# Shaping a minibinder for a deazaflavin-dependent oxidoreductase

The target is a nitroreductase family deazaflavin-dependent oxidoreductase from Gammaproteobacteria, possibly a single domain of the protein. Its site spans several helices and the neighboring strands and loops.

Target sequence: MKDQINRVTMEDINQLALEISAANGPGSASWDEQNTHTQRVNEAVMAGLRDNKGKIPGELAGVPALILTTTGAKSGKKRAVPLACQEIDGRLIIIASMGGAPRNPPWYHNLIKNPEVQIEKDGEVFSAHAVATEGEDRDKLFETVCANLPVFATYQARTERVIPVVELIRQ

Starting binder, 68 residues in four helices: SLEAEVQEEVDAALKPPPEDELRKQAKENGISEEEFKRLVKEYAALDAEMERLFAGMPPIAVAILLQN

Predicted complex (target, then binder):
């Protein structure tokens, strides 16, 4: 007996919107080679973040931010991305939300493959070990993130993907 | 200017796809018209909430939040 309803989710619509936006892009399977437009945006944002001495401030308009540099999982090349971050109970946290897209951002896959990353924050550059938080710890961190910046709750509502919450542990 | 370039990229990233193209893709993926209408309404509500939450933010701050 079939009482199951095929459910179309918000993630399905979000995926279709992403496919329309990427319809004429090059066919590449590499996370490091995709999203040329995203890379241009990242470079523009990083340039705009820097002050006249070339340093990243601690926050911009109330949004704490850093530059994360990962090693490309397939290419081996260094990849820099500007991200919002939060400090929660002394832990430095970043969110792999990608605006609620159905897939994790490339930088997340990079740090899973190589958790040794570089952080530029508050005019300082340091090495960190990235840890994908799990279970109840992840859930409580995400609740706090959403309380501080409600847009992350909206991102989660757009997808069935459990948005990763990553801790950056200064080395 | 650099701010104007960032604003253009933010505007492009936030631009919703045309509903006619979404409907066409939904049909190709087996999504009924009734389900499509419900999901488009939900998508629009979430998109409007994002725009409200971004209101008054500089384009660079919005771009950072979209890059996460």

All structures and binding effects described here are computed, not measured. Each design edits the baseline, the best binder so far, and is compared with it.

## Along the target's helices

What happens with V6I/L46A? The pair is predicted to diminish binding. In binder helix 1, Ile6 reaches target Val41 and Val45, where valine only grazed Val45. In helix 3, however, Ala46 gives up leucine's contacts with target Met10, Thr154, Ala157 and Arg158. That lost packing probably outweighs the gain, though neither edit is tested alone.

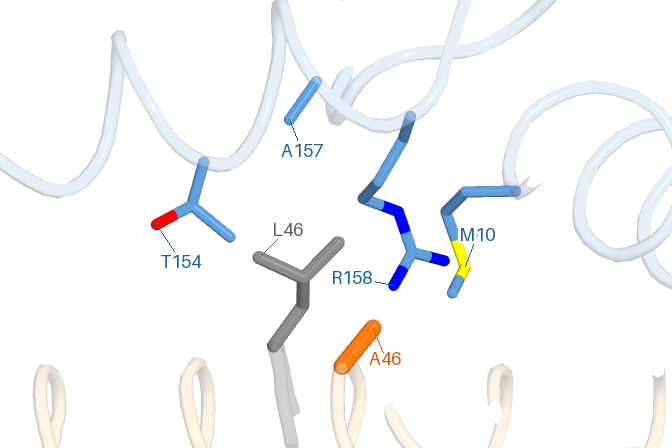
L46A beside target Met10, Thr154, Ala157 and Arg158, with the old side chain gray, the new one orange and target residues blue. Throughout, dashed lines are the polar contacts of just the one model drawn; the description keeps to bonds found in a majority of the models.

How does E21F/L65Y fare? It is inferior by the score, and its placement is too uncertain to read contacts from. In the baseline, Glu21 of binder helix 2 touches target Ile20, while Leu65 of helix 4 lies against target Val63, Ala84 and Phe152. Either new ring might fit poorly.

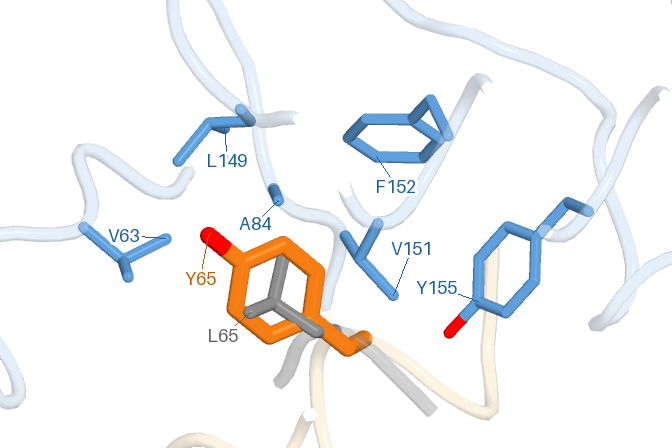
L65Y with target Val63, Ala84, Phe152 and Tyr155.

What does Y43W do in binder helix 3? It is predicted to boost binding. Tyrosine lay against target Met10, Ile13 and Arg158, hydrogen-bonding to the arginine. Tryptophan keeps that packing, extends to target Asn14 and Ala17, and hydrogen-bonds to Asn14 instead. Its broader ring seems to cover this helix face better. Y43W enters the baseline.

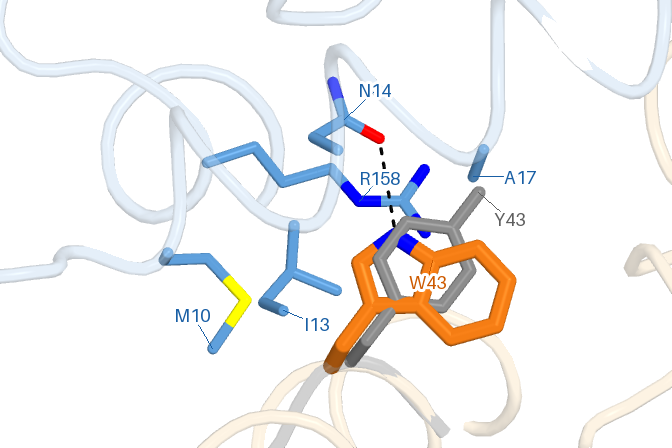
Y43W with target Met10, Ile13, Asn14, Ala17 and Arg158.

And Q25W, in binder helix 2? This design is less likely to bind, by the model. Glutamine rested on target Ile20, whereas tryptophan rests on target Leu16. Binder Leu22 also leaves target Ala17, and binder Glu35 leaves target Val8, suggesting that the ring unsettles nearby packing.

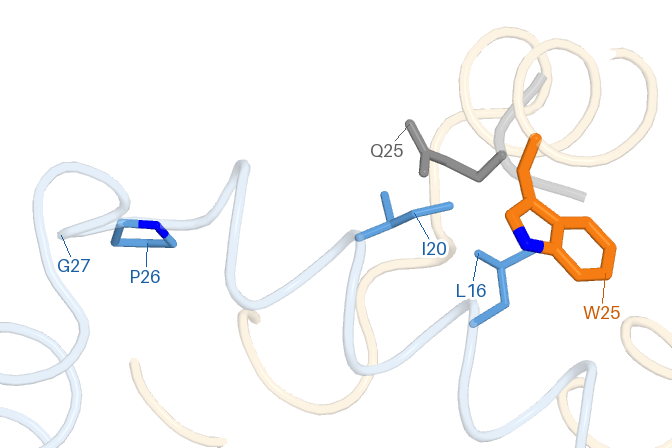
Q25W with target Leu16 and Ile20.

## Near target Val63 and Val41

What follows from A61L in binder helix 4? Predicted binding falls sharply. Alanine only brushed target Leu60 and Val63, while leucine meets Ile56 and Val63. Farther away, binder contacts with target Val8 and Ala17 disappear. The longer side chain may nudge the whole binder out of position.

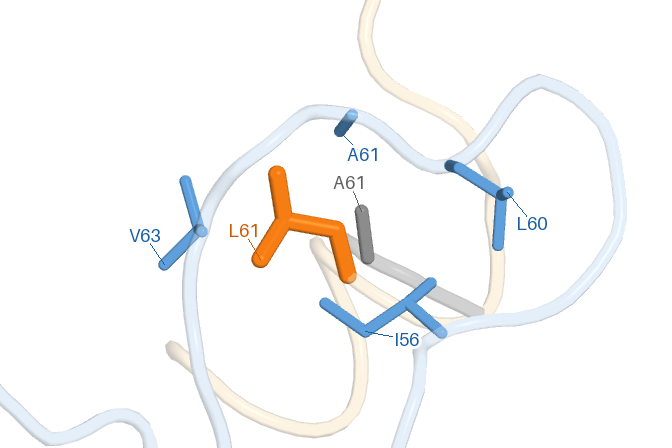
A61L with target Ile56, Leu60 and Val63.

How does E9F/D47N compare? The model makes it far more likely to bind. In binder helix 1, Glu9 touched target Val41 and hydrogen-bonded to target His37. Phe9 loses that bond but adds target Pro26 and Trp31, ring-shaped partners well suited to an aromatic side chain. In helix 3, Asn47 replaces aspartate's salt bridge to target Arg158 with a hydrogen bond. The new packing plausibly explains the gain, but the edits cannot be separated. Both join Y43W in the baseline.

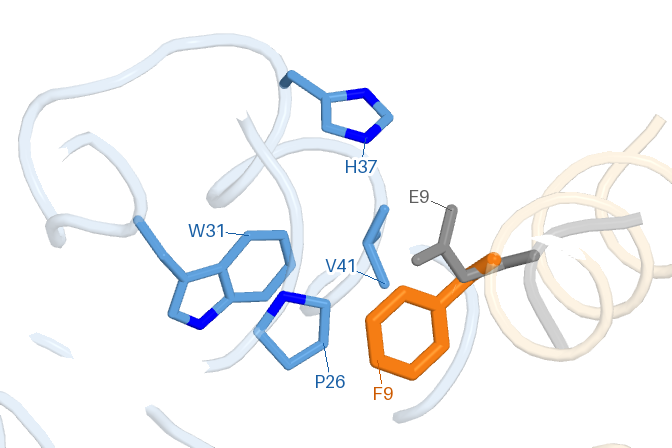
E9F with target Pro26, Trp31, His37 and Val41.

## Binder helix 3 and its flanks

What comes of A26K/L66Y? It is far inferior by the score. Lys26 in binder helix 2, like alanine, hardly reaches target Leu16. Tyr66 in helix 4 hydrogen-bonds to target Gly99 and Tyr155, where leucine made only glancing contact, but these bonds use its backbone. Meanwhile binder Phe9 leaves target Pro26 and Trp31, so the added bulk may displace useful packing.

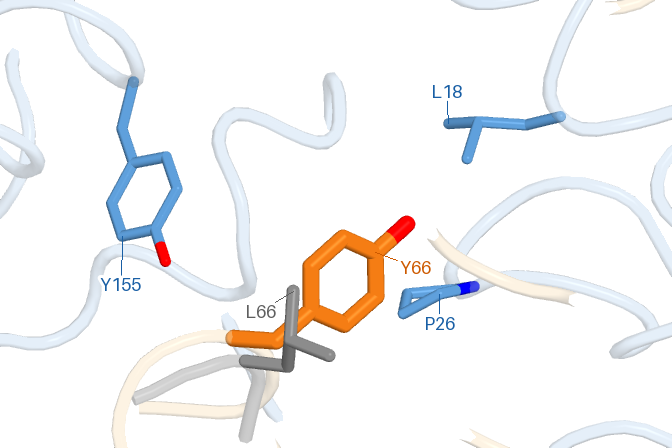
L66Y with target Leu18, Pro26 and Tyr155.

Where does E5A/L46I land? The model predicts diminished binding. Ala5 in binder helix 1 loses glutamate's salt bridge to target Arg40 and its packing on Arg40 and Ala44. Ile46 keeps leucine's partners and adds target Arg158. The missing charge pair is a reasonable suspect, though isoleucine also favors helices less than leucine does.

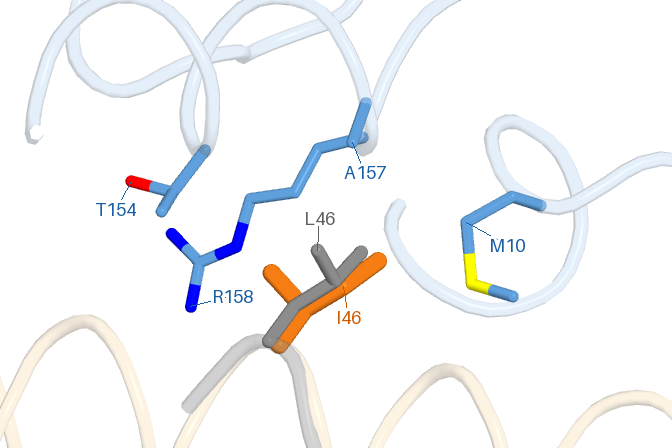
L46I with target Met10, Thr154, Ala157 and Arg158.

What is the effect of W43K? The binder becomes much less likely to bind, by the model. Tryptophan covered target Met10, Ile13 and Ala17, whereas lysine merely skims Asn14 and Ala17. A thin, charged chain appears to be a poor cover for this greasy surface.

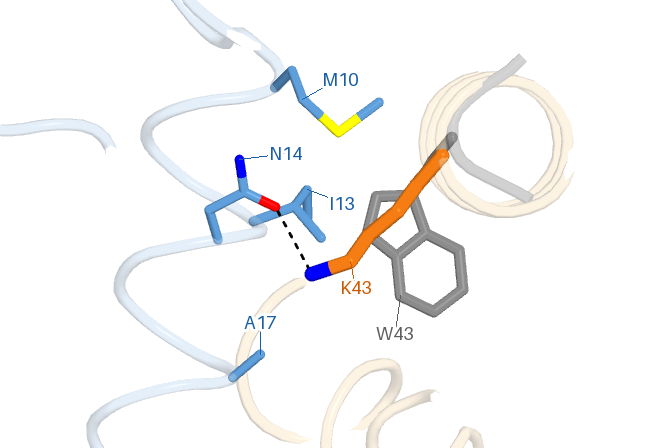
W43K with target Met10, Ile13, Asn14 and Ala17.

What about F9L/E49D? The pair is predicted to diminish binding greatly, and the binder shifts on the target. Leu9 retains target Val41 but loses Pro26 and Trp31. Position 49 of binder helix 3 hardly touches target Thr154 with either acid, so the missing ring is the likelier cause.

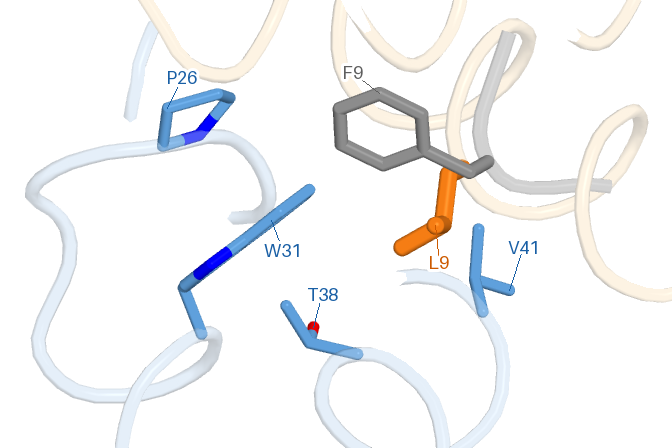
F9L with target Pro26, Trp31, Thr38 and Val41.

How does L46I/L65M turn out? By the score, it is far inferior. Ile46 trades target Thr154 for Arg158. Met65 keeps target Phe152 and reaches Leu149, but loses Val63 and the hydrogen bond from its backbone to Tyr155. Both edits preserve hydrophobic character, which suggests that shape matters at one or both positions.

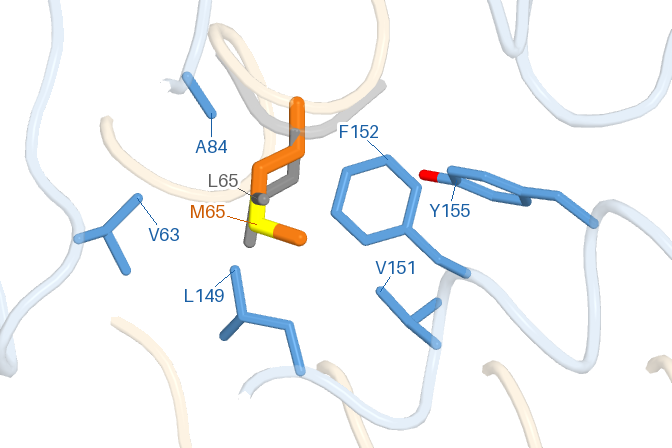
L65M with target Val63, Leu149, Phe152 and Tyr155.

## The binder's loops and helix 2

What does E35V/N68L change? Binding is predicted to weaken. Val35 in binder helix 3 touches target Val8, as glutamate did. At the binder's C-terminus, Leu68 preserves packing on target Leu83, Ala84 and Phe152, but cannot make asparagine's hydrogen bonds to the backbone of target Ala84 and Ile95. The bond to target Trp107 also goes. This recess probably prefers a polar amide.

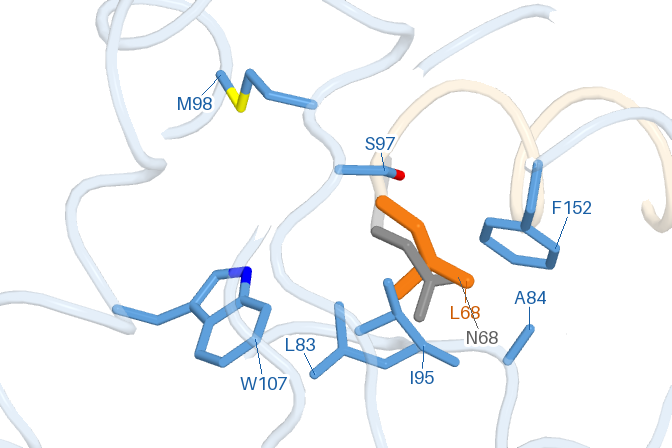
N68L with target Leu83, Ala84, Ile95, Trp107 and Phe152.

How does A26L perform? It is much less likely to bind, by the model. Leucine settles on target Ile13 and Leu16, where alanine only grazed Leu16, yet binder helix 1 loses contacts with target Ala44, Val45 and Ala47. Together with the lysine design, this suggests that extra bulk here disturbs the wider fit.

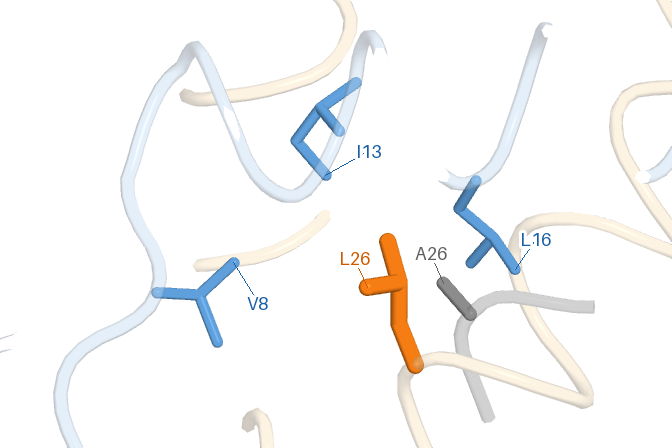
A26L with target Val8, Ile13 and Leu16.

What results from I31P/A61I? The design is inferior by the score. Pro31, in the loop before binder helix 3, still touches target Val8, and Ile61 presses on target Leu60 and Val63 more than alanine did. However, binder Glu35 and Arg38 lose their hold on target Val8. Proline may reshape the loop, or isoleucine may crowd its surroundings.

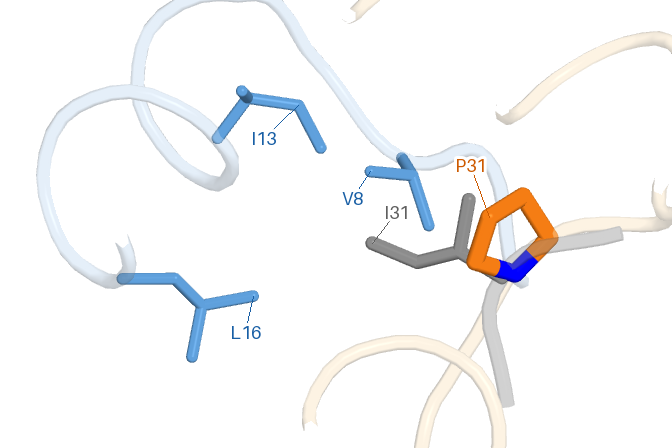
I31P with target Val8, Ile13 and Leu16.

## Binder helix 4 and the aromatic positions

What happens with I64A in helix 4? A large drop in binding is predicted. Isoleucine fills the space among target Val45, Leu49, Pro82, Leu83 and Ala84, while alanine scarcely reaches the walls. Neighboring binder residues gain contacts, but apparently cannot compensate for an underfilled hydrophobic pocket.

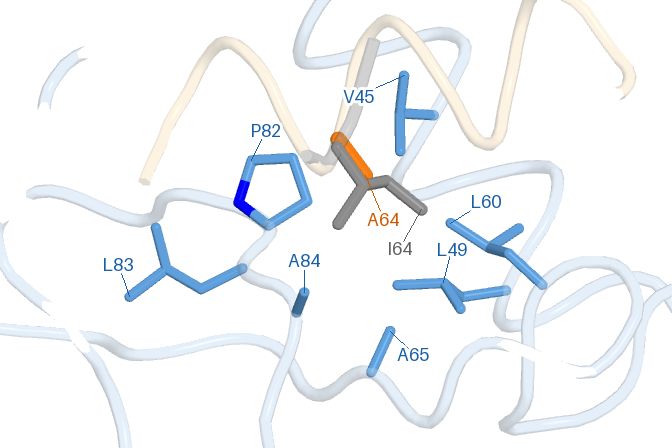
I64A with target Val45, Leu49, Pro82, Leu83 and Ala84.

And P16A/W43F? The score rates it far inferior. Binder Pro16, in a loop, only skimmed target Ser21, and alanine has no lasting contact. Phe43 keeps target Ala17 but loses Met10 and Ile13. Aromatic character alone seems insufficient at 43, although removing proline could also loosen the loop.

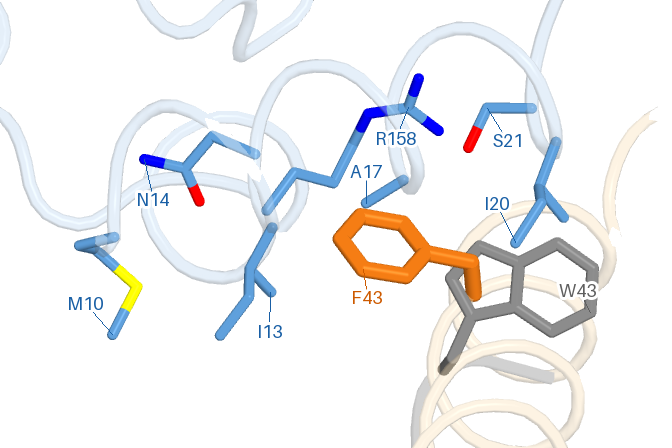
W43F with target Met10, Ile13, Asn14 and Ala17.

What does A61V do? Predicted binding is essentially unchanged, and the baseline keeps alanine. Valine makes firmer contact with target Leu60 and Val63, but binder Ile60 and Leu65 respectively lose those same partners. The contacts seem to be redistributed without net benefit.

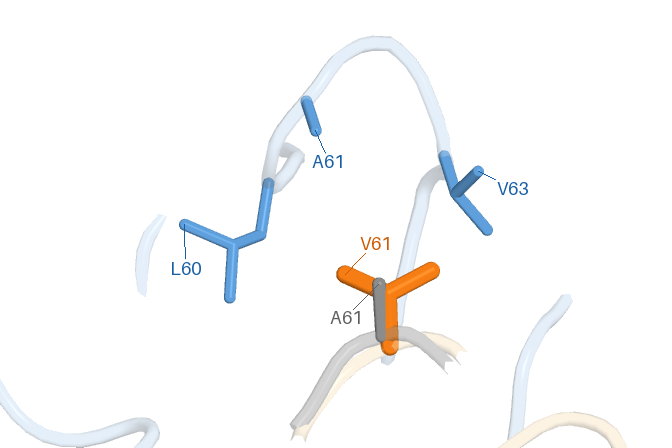
A61V with target Leu60, Ala61 and Val63.

How does F9L/E42H fare? The model finds it far less likely to bind. Leu9 again holds only target Val41, and His42 in binder helix 3 loses glutamate's contact with target Met10. Both Leu9 designs suffer heavily with different companion edits, strengthening the case for phenylalanine without isolating it.

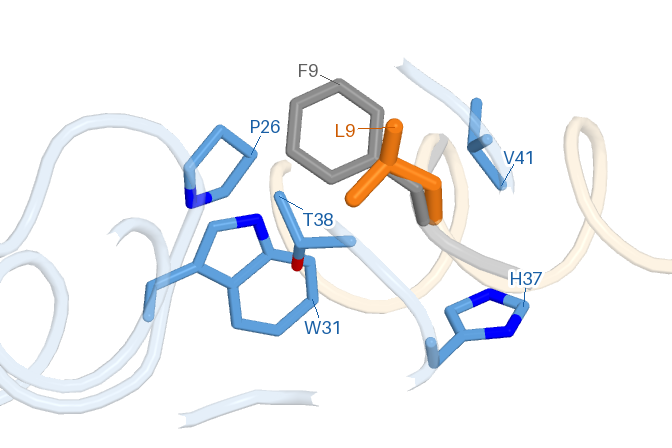
F9L with target Pro26, Trp31, His37 and Val41.

What comes of E35M/I64L? It is predicted to diminish binding. Met35 stays on target Val8. Leu64 remains in isoleucine's pocket, giving up target Leu49 while adding Leu60, Val63 and Ala65. Binder helix 1 loses contacts with target Ala44, Val45 and Ala47, so the changed shape may alter how the binder sits. The local contacts alone do not explain the decline.

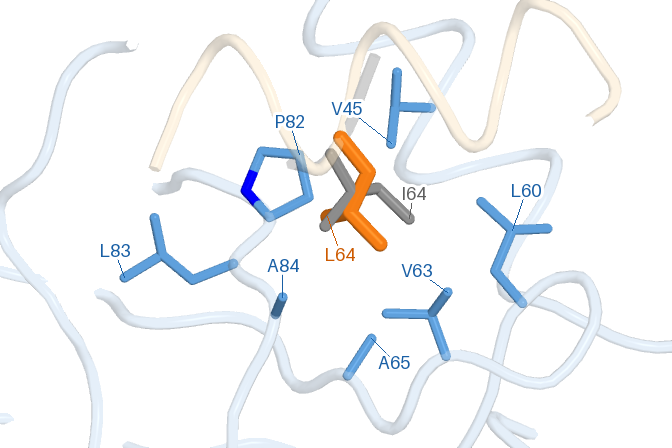
I64L with target Val45, Leu60, Val63, Ala65 and Pro82.

## What the target asks of a binder

The best design carries E9F/Y43W/D47N. It is far superior to the starting binder by the score, and its interface is modelled with confidence.

Final sequence: SLEAEVQEFVDAALKPPPEDELRKQAKENGISEEEFKRLVKEWAALNAEMERLFAGMPPIAVAILLQN

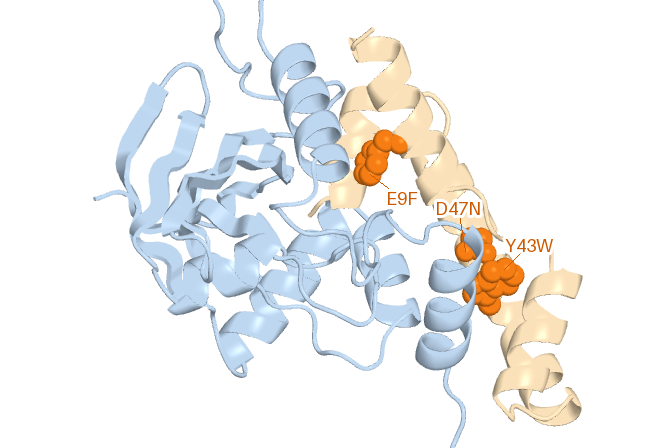
The final complex, with the target pale blue, the binder pale orange and side chains that differ from the start as orange spheres.

The predictions favor large hydrophobic side chains at particular binder positions: tryptophan at 43 over target Met10, Ile13 and Ala17, isoleucine at 64 in the pocket between target Val45 and Ala84, and phenylalanine at 9 against target Pro26, Trp31 and Val41. Single edits support the first two, while the evidence for position 9 comes from pairs.

Paired edits also suggest keeping binder Leu46 against target Met10 and Thr154, and binder Leu65 against target Val63 and Phe152. The favored polar contacts, likewise never isolated, are binder Glu5 with target Arg40, binder Asn47 with target Arg158, and binder Asn68 with the backbone of target Ala84 and Ile95.

The predictions argue against shrinking the hydrophobic anchors, putting lysine at 43 or tryptophan at 25, and enlarging binder Ala26. Position 61 tolerates alanine or valine, but apparently little more. Added bulk is favored only where it covers more of the target while leaving the rest of the interface in place.